The starting design is a 121-residue nanobody, modelled against a bacterial protein of the nuclear transport factor 2 family.

Target sequence: MSTISTPAAAIQLYIDGVADGDAAALESAFHPDARMFGALGGQRVDIPIAEMIAMVSAQPANVDGTFKATVRSIEEHGDVASATVDEENFWGSVSFTDVFSLACFDGNWQIVGKIFTHTGGAPPGA

Starting nanobody: QVQLQESGGGLVQPGGSLRLSCAASGFPKKVLFMSWVRQAPGEGREWVSTISVIGLSTYYADSVEGRFTIARDNVKNTLYLLMDSLKSDDTAVYYCARSPFFFGVGWFAYWGQGTQVTVSS

Predicted structure:
Amino acid sequence: MSTISTPAAAIQLYIDGVADGDAAALESAFHPDARMFGALGGQRVDIPIAEMIAMVSAQPANVDGTFKATVRSIEEHGDVASATVDEENFWGSVSFTDVFSLACFDGNWQIVGKIFTHTGGAPPGA
Amino acid sequence: QVQLQESGGGLVQPGGSLRLSCAASGFPKKVLFMSWVRQAPGEGREWVSTISVIGLSTYYADSVEGRFTIARDNVKNTLYLLMDSLKSDDTAVYYCARSPFFFGVGWFAYWGQGTQVTVSS
Repeated sequence: MSTISTPAAAIQLYIDGVADGDAAALESAFHPDARMFGALGGQRVDIPIAEMIAMVSAQPANVDGTFKATVRSIEEHGDVASATVDEENFWGSVSFTDVFSLACFDGNWQIVGKIFTHTGGAPPGA
Repeated sequence: QVQLQESGGGLVQPGGSLRLSCAASGFPKKVLFMSWVRQAPGEGREWVSTISVIGLSTYYADSVEGRFTIARDNVKNTLYLLMDSLKSDDTAVYYCARSPFFFGVGWFAYWGQGTQVTVSS
């Protein structure tokens, strides 16, 4: 059993998890009741995090070795935090900005919410 | 070899019902977000409905919401579209499609052959 001792560690586990499609890493980084919200192509997205984990485990973000994530900020407020992450070359060609909400449960930091916005690009062959 | 094969189309009167199926084969792992997309004669392709990877979330175009139901059976790798209260405007070739994410016809990576649905008054 690993302990995620900081919000930054949870965020890095997310980054590594989506890059490689590592479902176990993502399940550790996210609270099981977490959700993903956002909009893409004018359509609302609202899914339990298990659906996001299934999606990226089937098709990892770092499909061609060019995926890059940049942590723009992490703000910790006692036992809660927020973080902003910019992602480029998701599936080789898509950019997102994610806003995360995190909480500490029994000394273990987990992401409870992921809100994304599409900032550029489209998947290959789109 | 990756394939998507639609079936279940046909001729139906307005107000009628049809159930479309899409069999997925050749995918090495789970089938991703799956969608139904339709194309009426002389028109561009129009997104109809999407179901999430596990099936916990479903989404519908405004034009079909309340009338169509999307479902999937991940053991059989089969996608379904139950169409009720059909209208002449629903006449189209219906395709199933797979993508890493669920919007816009430009986001779909794989397409089936299509099945014709004709709603005649």

Numbering is sequential along each chain and follows no antibody scheme. Every structure and binding outcome here is computed, not measured.

The nanobody's CDR2 loop gathers around target E51, hydrogen bonding to it through S52 and the backbone of residues 53 to 56. In CDR1, L32 rests on target Q59, and F33 on target I47 and M55. CDR3 lays aromatic side chains, including F101 and W107, across a largely hydrophobic target surface that includes L40, W91 and P123. Each trial alters the baseline, the best nanobody so far.

## Trial 1: S52Q/I54Y/P100M/W107L

Does S52Q/I54Y/P100M/W107L favour or disfavour binding?

Prediction: It disfavours binding. In the baseline, S52 and I54 engage target E51, P100 touches target W91, and W107 covers a patch around target P123. The variant has no reliable placement, and the blame cannot be pinned on any single substitution.

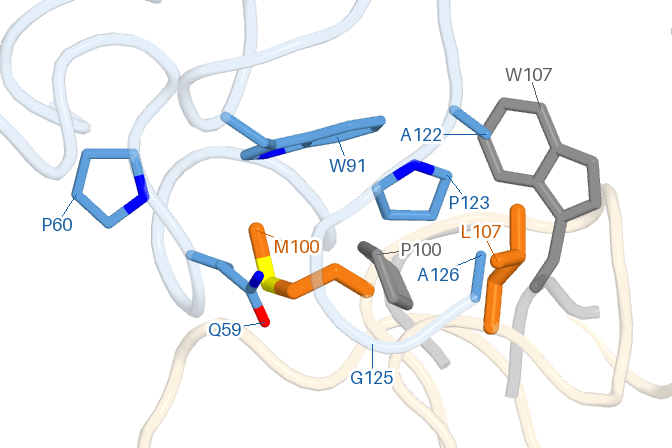
W107L and P100M, overlaid on the earlier pose near target W91 and P123, with old side chains gray, new ones orange and target residues blue. Only one of the repeated predictions is pictured each time, with dashes for its possible hydrogen bonds; only those that persist from model to model count as bonds in the text.

## Trial 2: A109D

Is A109D a gain, a loss or neutral for binding?

Prediction: A large gain, and it becomes the baseline. Neither alanine nor aspartate at this CDR3 position touches the target consistently, and binder F101 loses its contact with target L40. The contacts do not explain the improvement.

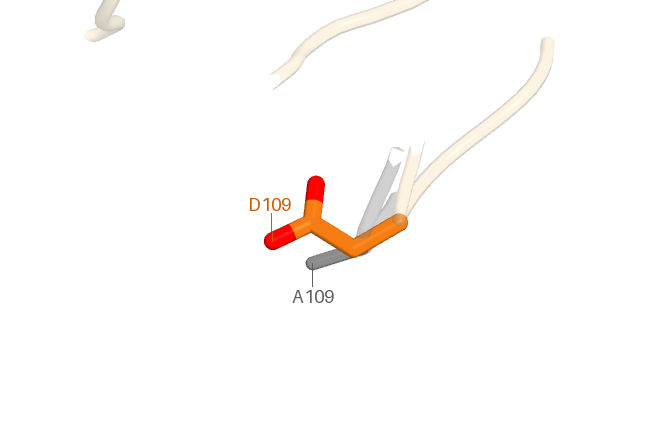
A109D, with no target residue near enough to be drawn.

## Trial 3: L32K/G55A/S57N/R98E

Does binding get worse or better with L32K/G55A/S57N/R98E?

Prediction: Much worse, most likely. Beforehand, L32 leans on target Q59 and R98 grazes it, while the G55 backbone bonds to target E51 and S57 skims the surface nearby. With all three loops altered, no convincing complex emerges, and the individual effects cannot be separated.

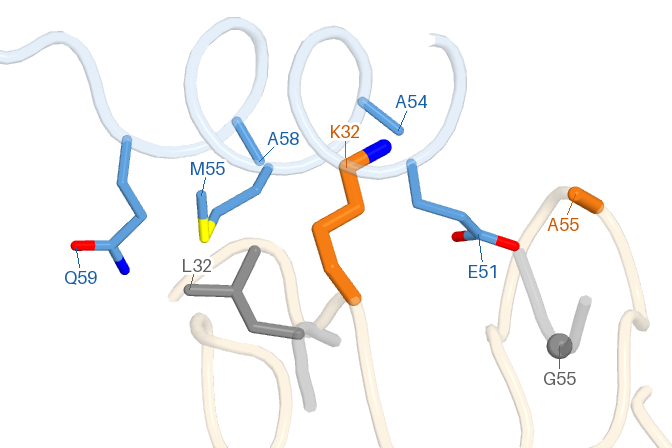
L32K and G55A with target E51, M55 and Q59.

## Trial 4: I54N

Is I54N likely to hurt the interaction?

Prediction: Yes, it likely hurts badly. In CDR2, I54 lies against the target helix at A50, E51 and A54, and its backbone bonds to E51. The asparagine variant finds no dependable position, perhaps because a small polar amide is a poor cover for alanine methyl groups.

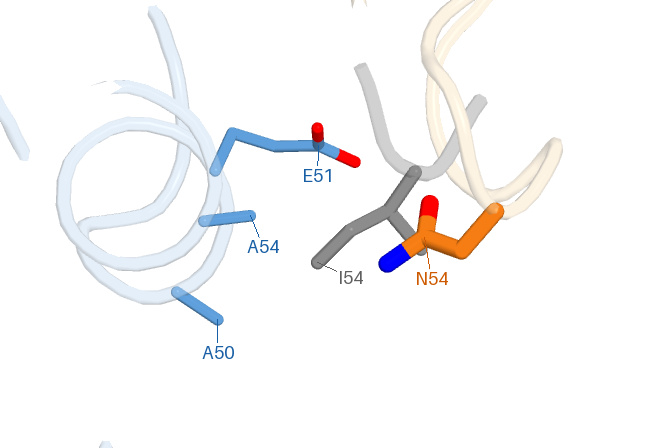
I54N beside target A50, E51 and A54.

## Trial 5: I54H

Does I54H favour or disfavour binding?

Prediction: It strongly disfavours binding. Isoleucine's fit against the target helix again gives way to an uncertain placement. A flat, polar ring seems a poor substitute for an aliphatic side chain here.

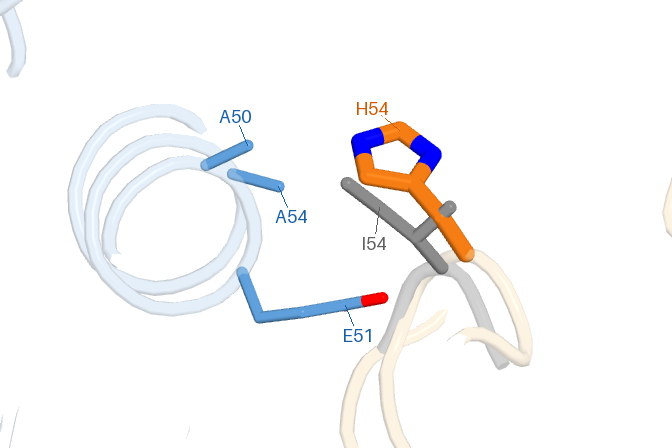
I54H beside target A50, E51 and A54.

## Trial 6: F102G

Should F102G count as a gain, a loss or neutral?

Prediction: Neutral, so the baseline stays. In CDR3, F102 presses on target L40, which glycine only brushes. Neighbouring binder F101 picks up contact with L40, possibly making up for the missing ring.

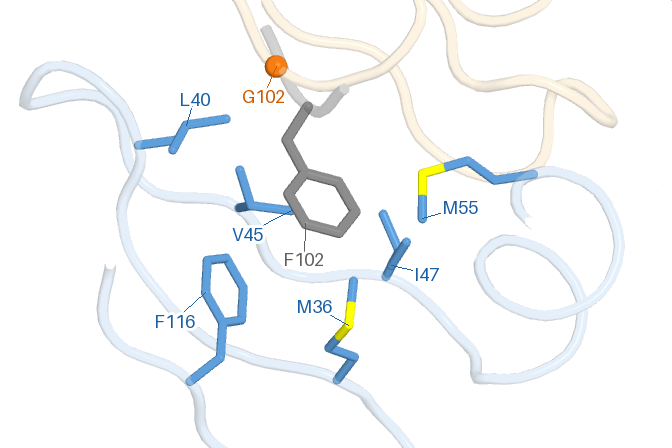
F102G with target L40, V45 and I47.

## Trial 7: V53I

Is binding worse or better with V53I?

Prediction: Worse, most likely. Both side chains sit against target A54 and M55, and the CDR2 backbone bond to target E51 survives. Farther off, binder W107 loses touch with target V94. The extra carbon may crowd the helix, but the contacts offer no clear cause.

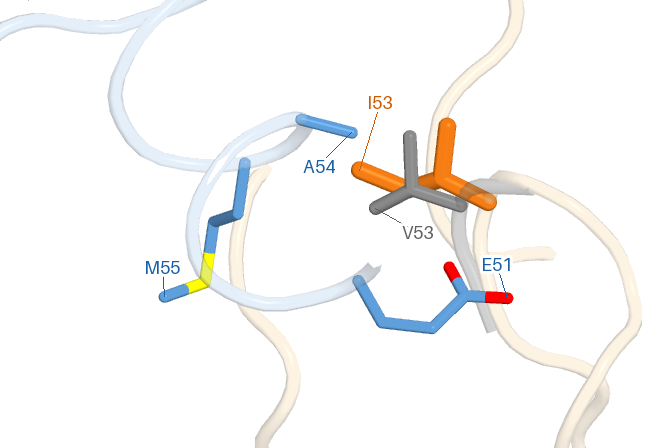
V53I beside target E51, A54 and M55.

## Trial 8: S52K

Would S52K hurt the interaction?

Prediction: Yes, probably severely. S52 in CDR2 hydrogen bonds to target E51, whereas the lysine variant cannot be placed with confidence. A positive charge beside glutamate sounds attractive, but lysine may be too long for a spot where a short hydroxyl already reaches its partner.

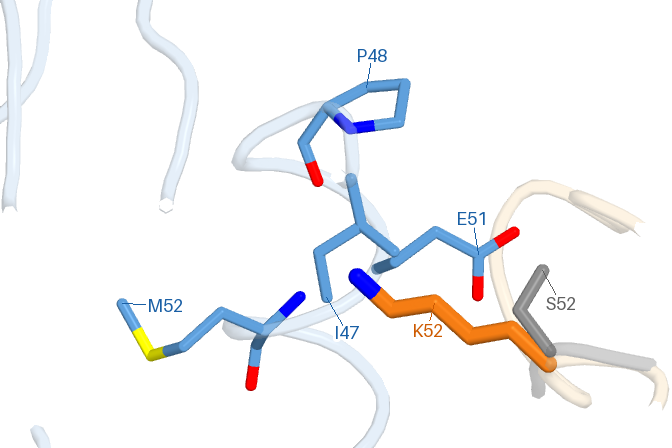
S52K, overlaid on the earlier pose near target I47, P48 and E51.

## Trial 9: L32I

Does L32I favour or disfavour binding?

Prediction: It strongly disfavours binding. Leucine in CDR1 rests on target Q59, but its isomer leaves the complex poorly defined. The two are similarly hydrophobic, so shape is the likelier cause: isoleucine branches closer to the backbone and may disturb the loop.

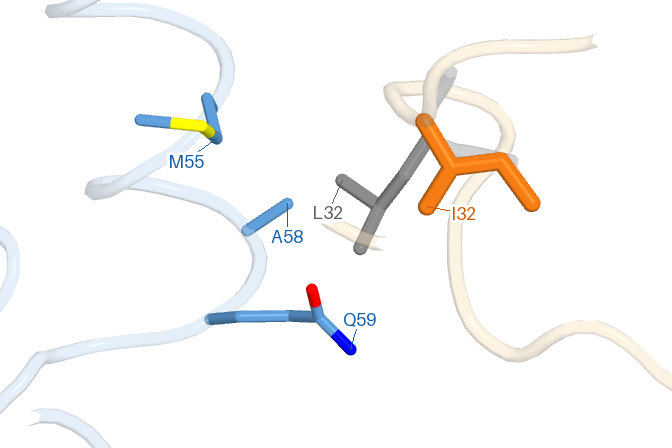
L32I beside target M55, A58 and Q59.

## Trial 10: F101V

Is F101V a gain, a loss or neutral?

Prediction: A loss. Phenylalanine and valine both contact target W91 from CDR3. The smaller side chain presumably fills less of this hydrophobic site, even though its partner is unchanged.

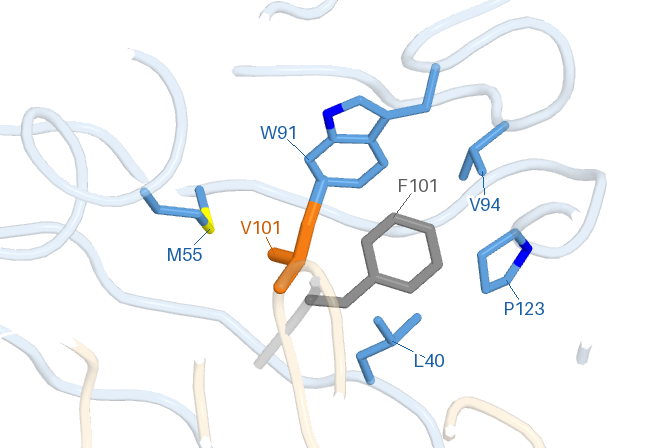
F101V with target L40, M55 and W91.

## Trial 11: R98S

Does R98S make binding worse or better?

Prediction: Much worse, most likely. R98, at the base of CDR3, only grazes target Q59, yet the serine variant has no settled placement. So light a contact hardly explains this, and arginine may instead support the nanobody's own loops.

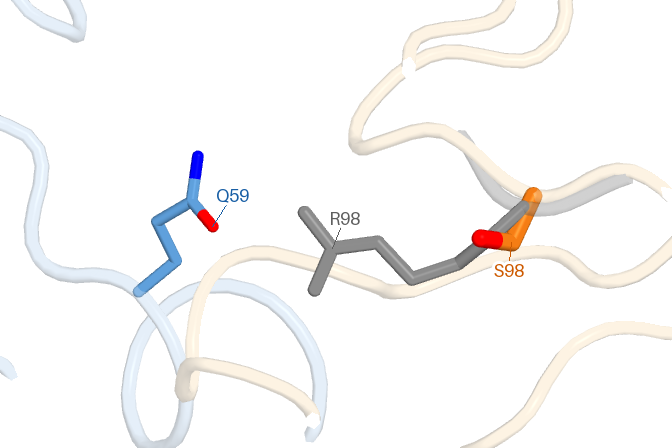
R98S, overlaid on the earlier pose near target Q59.

## Trial 12: R98L

Is R98L likely to harm the interaction?

Prediction: Yes, it likely does. Leucine makes no lasting target contact, and the nanobody shifts. Binder L32 slides from target Q59 to A54 and M55, and binder F33 meets target E51. Binder V53 loses both its backbone bond to target E51 and its contact with target A54. This again suggests that arginine helps position the loops.

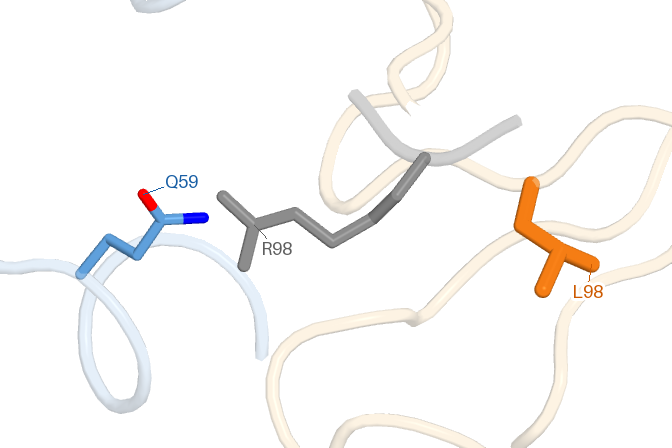
R98L near target Q59.

## Trial 13: S52T

Does S52T favour or disfavour binding?

Prediction: It favours binding, and joins A109D in the baseline. Threonine keeps serine's hydrogen bond and packing with target E51, although binder W107 loses contact with target V94. Unlike lysine, it preserves the short hydroxyl, and its added methyl may steady CDR2.

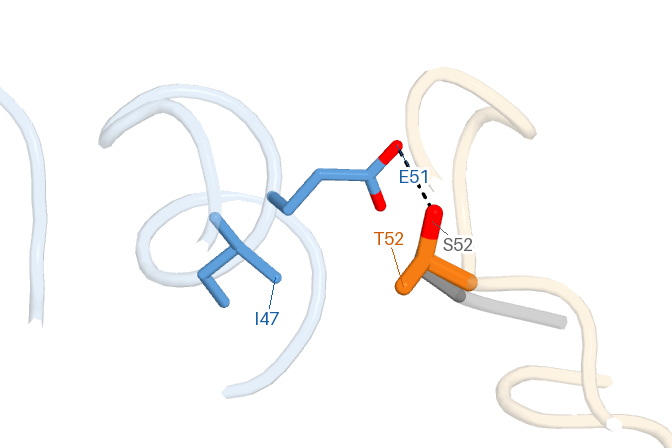
S52T beside target I47 and E51.

## Trial 14: L56R

Does L56R rate as a gain, a loss or neutral?

Prediction: A loss. Leucine in CDR2 nestles against target P48 and E51. Arginine keeps the P48 contact and the backbone bond to E51, but no longer packs against that glutamate. A close nonpolar fit appears to matter more here than an opposite charge.

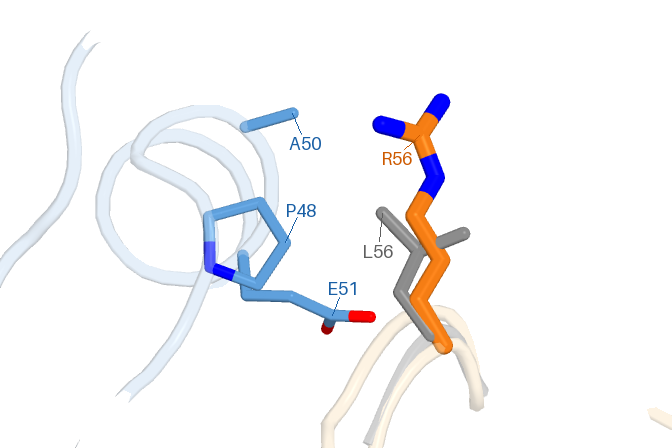
L56R beside target P48, A50 and E51.

## Trial 15: I54K

Will binding be worse or better with I54K?

Prediction: Much worse, most likely. Lysine retains isoleucine's contacts with target A50, E51 and A54, including the backbone bond, so lost contacts are not the explanation. As with asparagine and histidine, polarity may be unwelcome over this alanine patch.

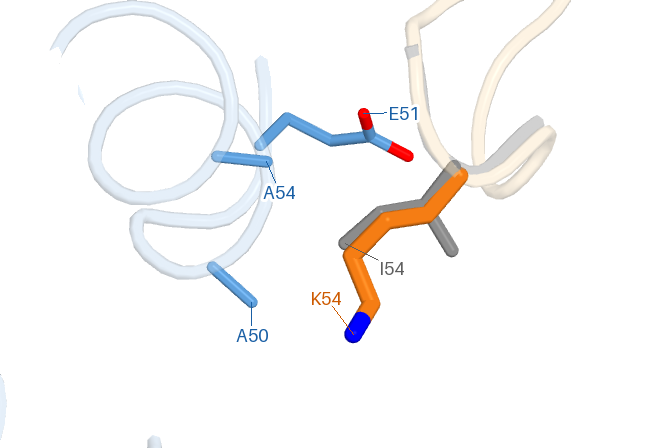
I54K beside target A50, E51 and A54.

## Trial 16: V31G/L32Y/G104I/F108I

Is V31G/L32Y/G104I/F108I likely to hurt the interaction?

Prediction: No, it should help, and all four substitutions enter the baseline. In CDR1, G31 forms a backbone hydrogen bond to target Q59 where valine had no stable contact. Y32 keeps leucine's contact with target Q59 but not with A58. In CDR3, I104 reaches target L40 and G41, which glycine did not, while position 108 still has no steady partner.

Binder P100 gains a backbone bond to target Q59 and takes over target W91 and P123 from binder F101. The new bonds and packing plausibly help, but no substitution can be credited alone.

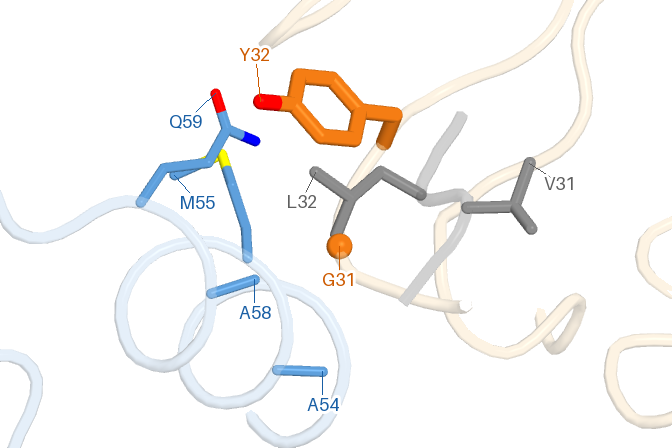
L32Y and V31G beside target M55, A58 and Q59.

## Trial 17: F33W

Does F33W favour or disfavour binding?

Prediction: It does neither, and is not carried forward. In CDR1, tryptophan keeps phenylalanine's contact with target M55 and adds I47, while binder F101 regains target W91. Extra contact does not always yield a better prediction.

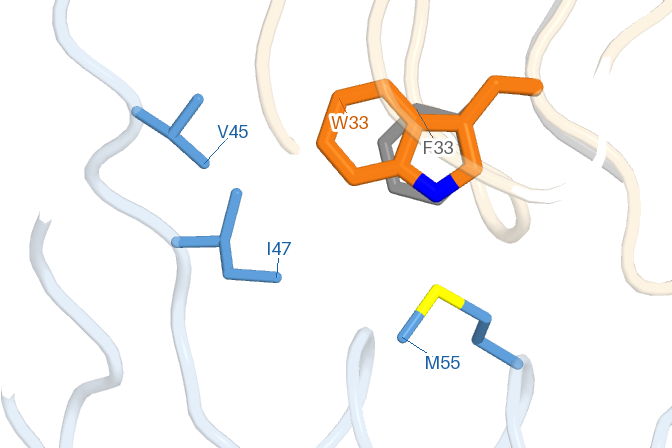
F33W with target V45, I47 and M55.

## Trial 18: I54L

Is I54L a gain, a loss or neutral?

Prediction: Neutral, so isoleucine stays. Leucine reproduces the packing against target A50, E51 and A54 and the backbone bond to E51. Set beside the polar replacements, this suggests the site needs an aliphatic side chain but tolerates different branching.

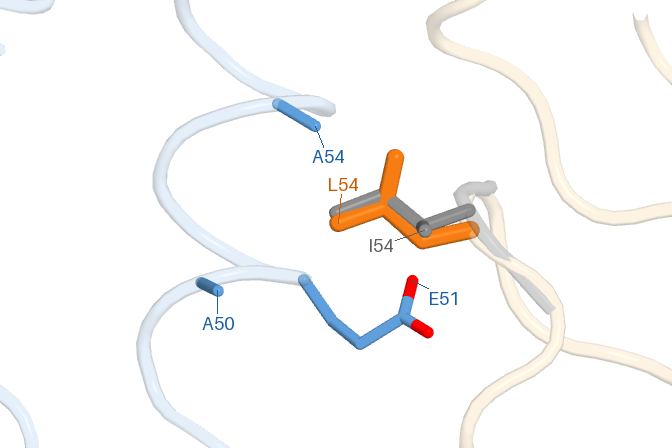
I54L beside target A50, E51 and A54.

## The final design

The best design is the one from trial 16, carrying V31G/L32Y/S52T/G104I/F108I/A109D. It is predicted to bind far better than the start, with moderate confidence in the modelled interface. Here binder D109 touches target A126, a contact absent when that substitution first appears.

Final nanobody: QVQLQESGGGLVQPGGSLRLSCAASGFPKKGYFMSWVRQAPGEGREWVSTITVIGLSTYYADSVEGRFTIARDNVKNTLYLLMDSLKSDDTAVYYCARSPFFFIVGWIDYWGQGTQVTVSS

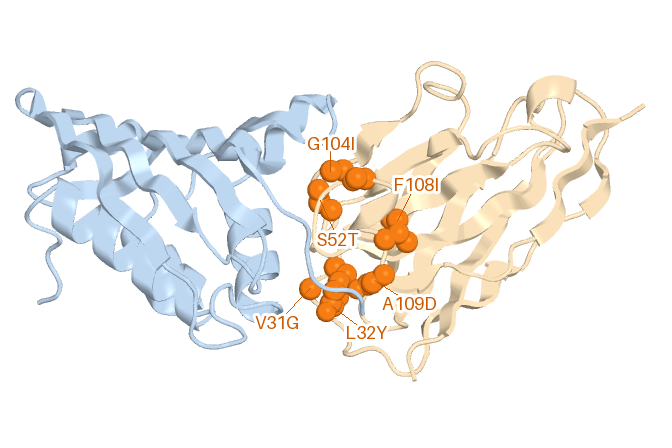
The final complex, with the target pale blue, the binder pale orange and side chains that differ from the start as orange spheres.

## What this target wants

The predictions favour a CDR2 that holds target E51 through backbone hydrogen bonds and a short hydroxyl at binder position 52, preferably threonine. Around it they favour aliphatic side chains: valine at 53, isoleucine or leucine at 54, and leucine at 56.

In CDR3, the preferred design covers the target's hydrophobic surface with F101 and W107, though W107 is never tested alone and the F102 ring appears dispensable. Binder R98 and D109 are favoured despite little direct contact. G31, Y32, I104 and I108 are favoured as a set, which brings backbone bonds to target Q59 and packing near target L40.

The predictions argue against polar side chains at binder position 54, long positive ones at 52 or 56, shrinking F101 and replacing R98. They also warn against assuming that conservative substitutions such as L32I and V53I are harmless.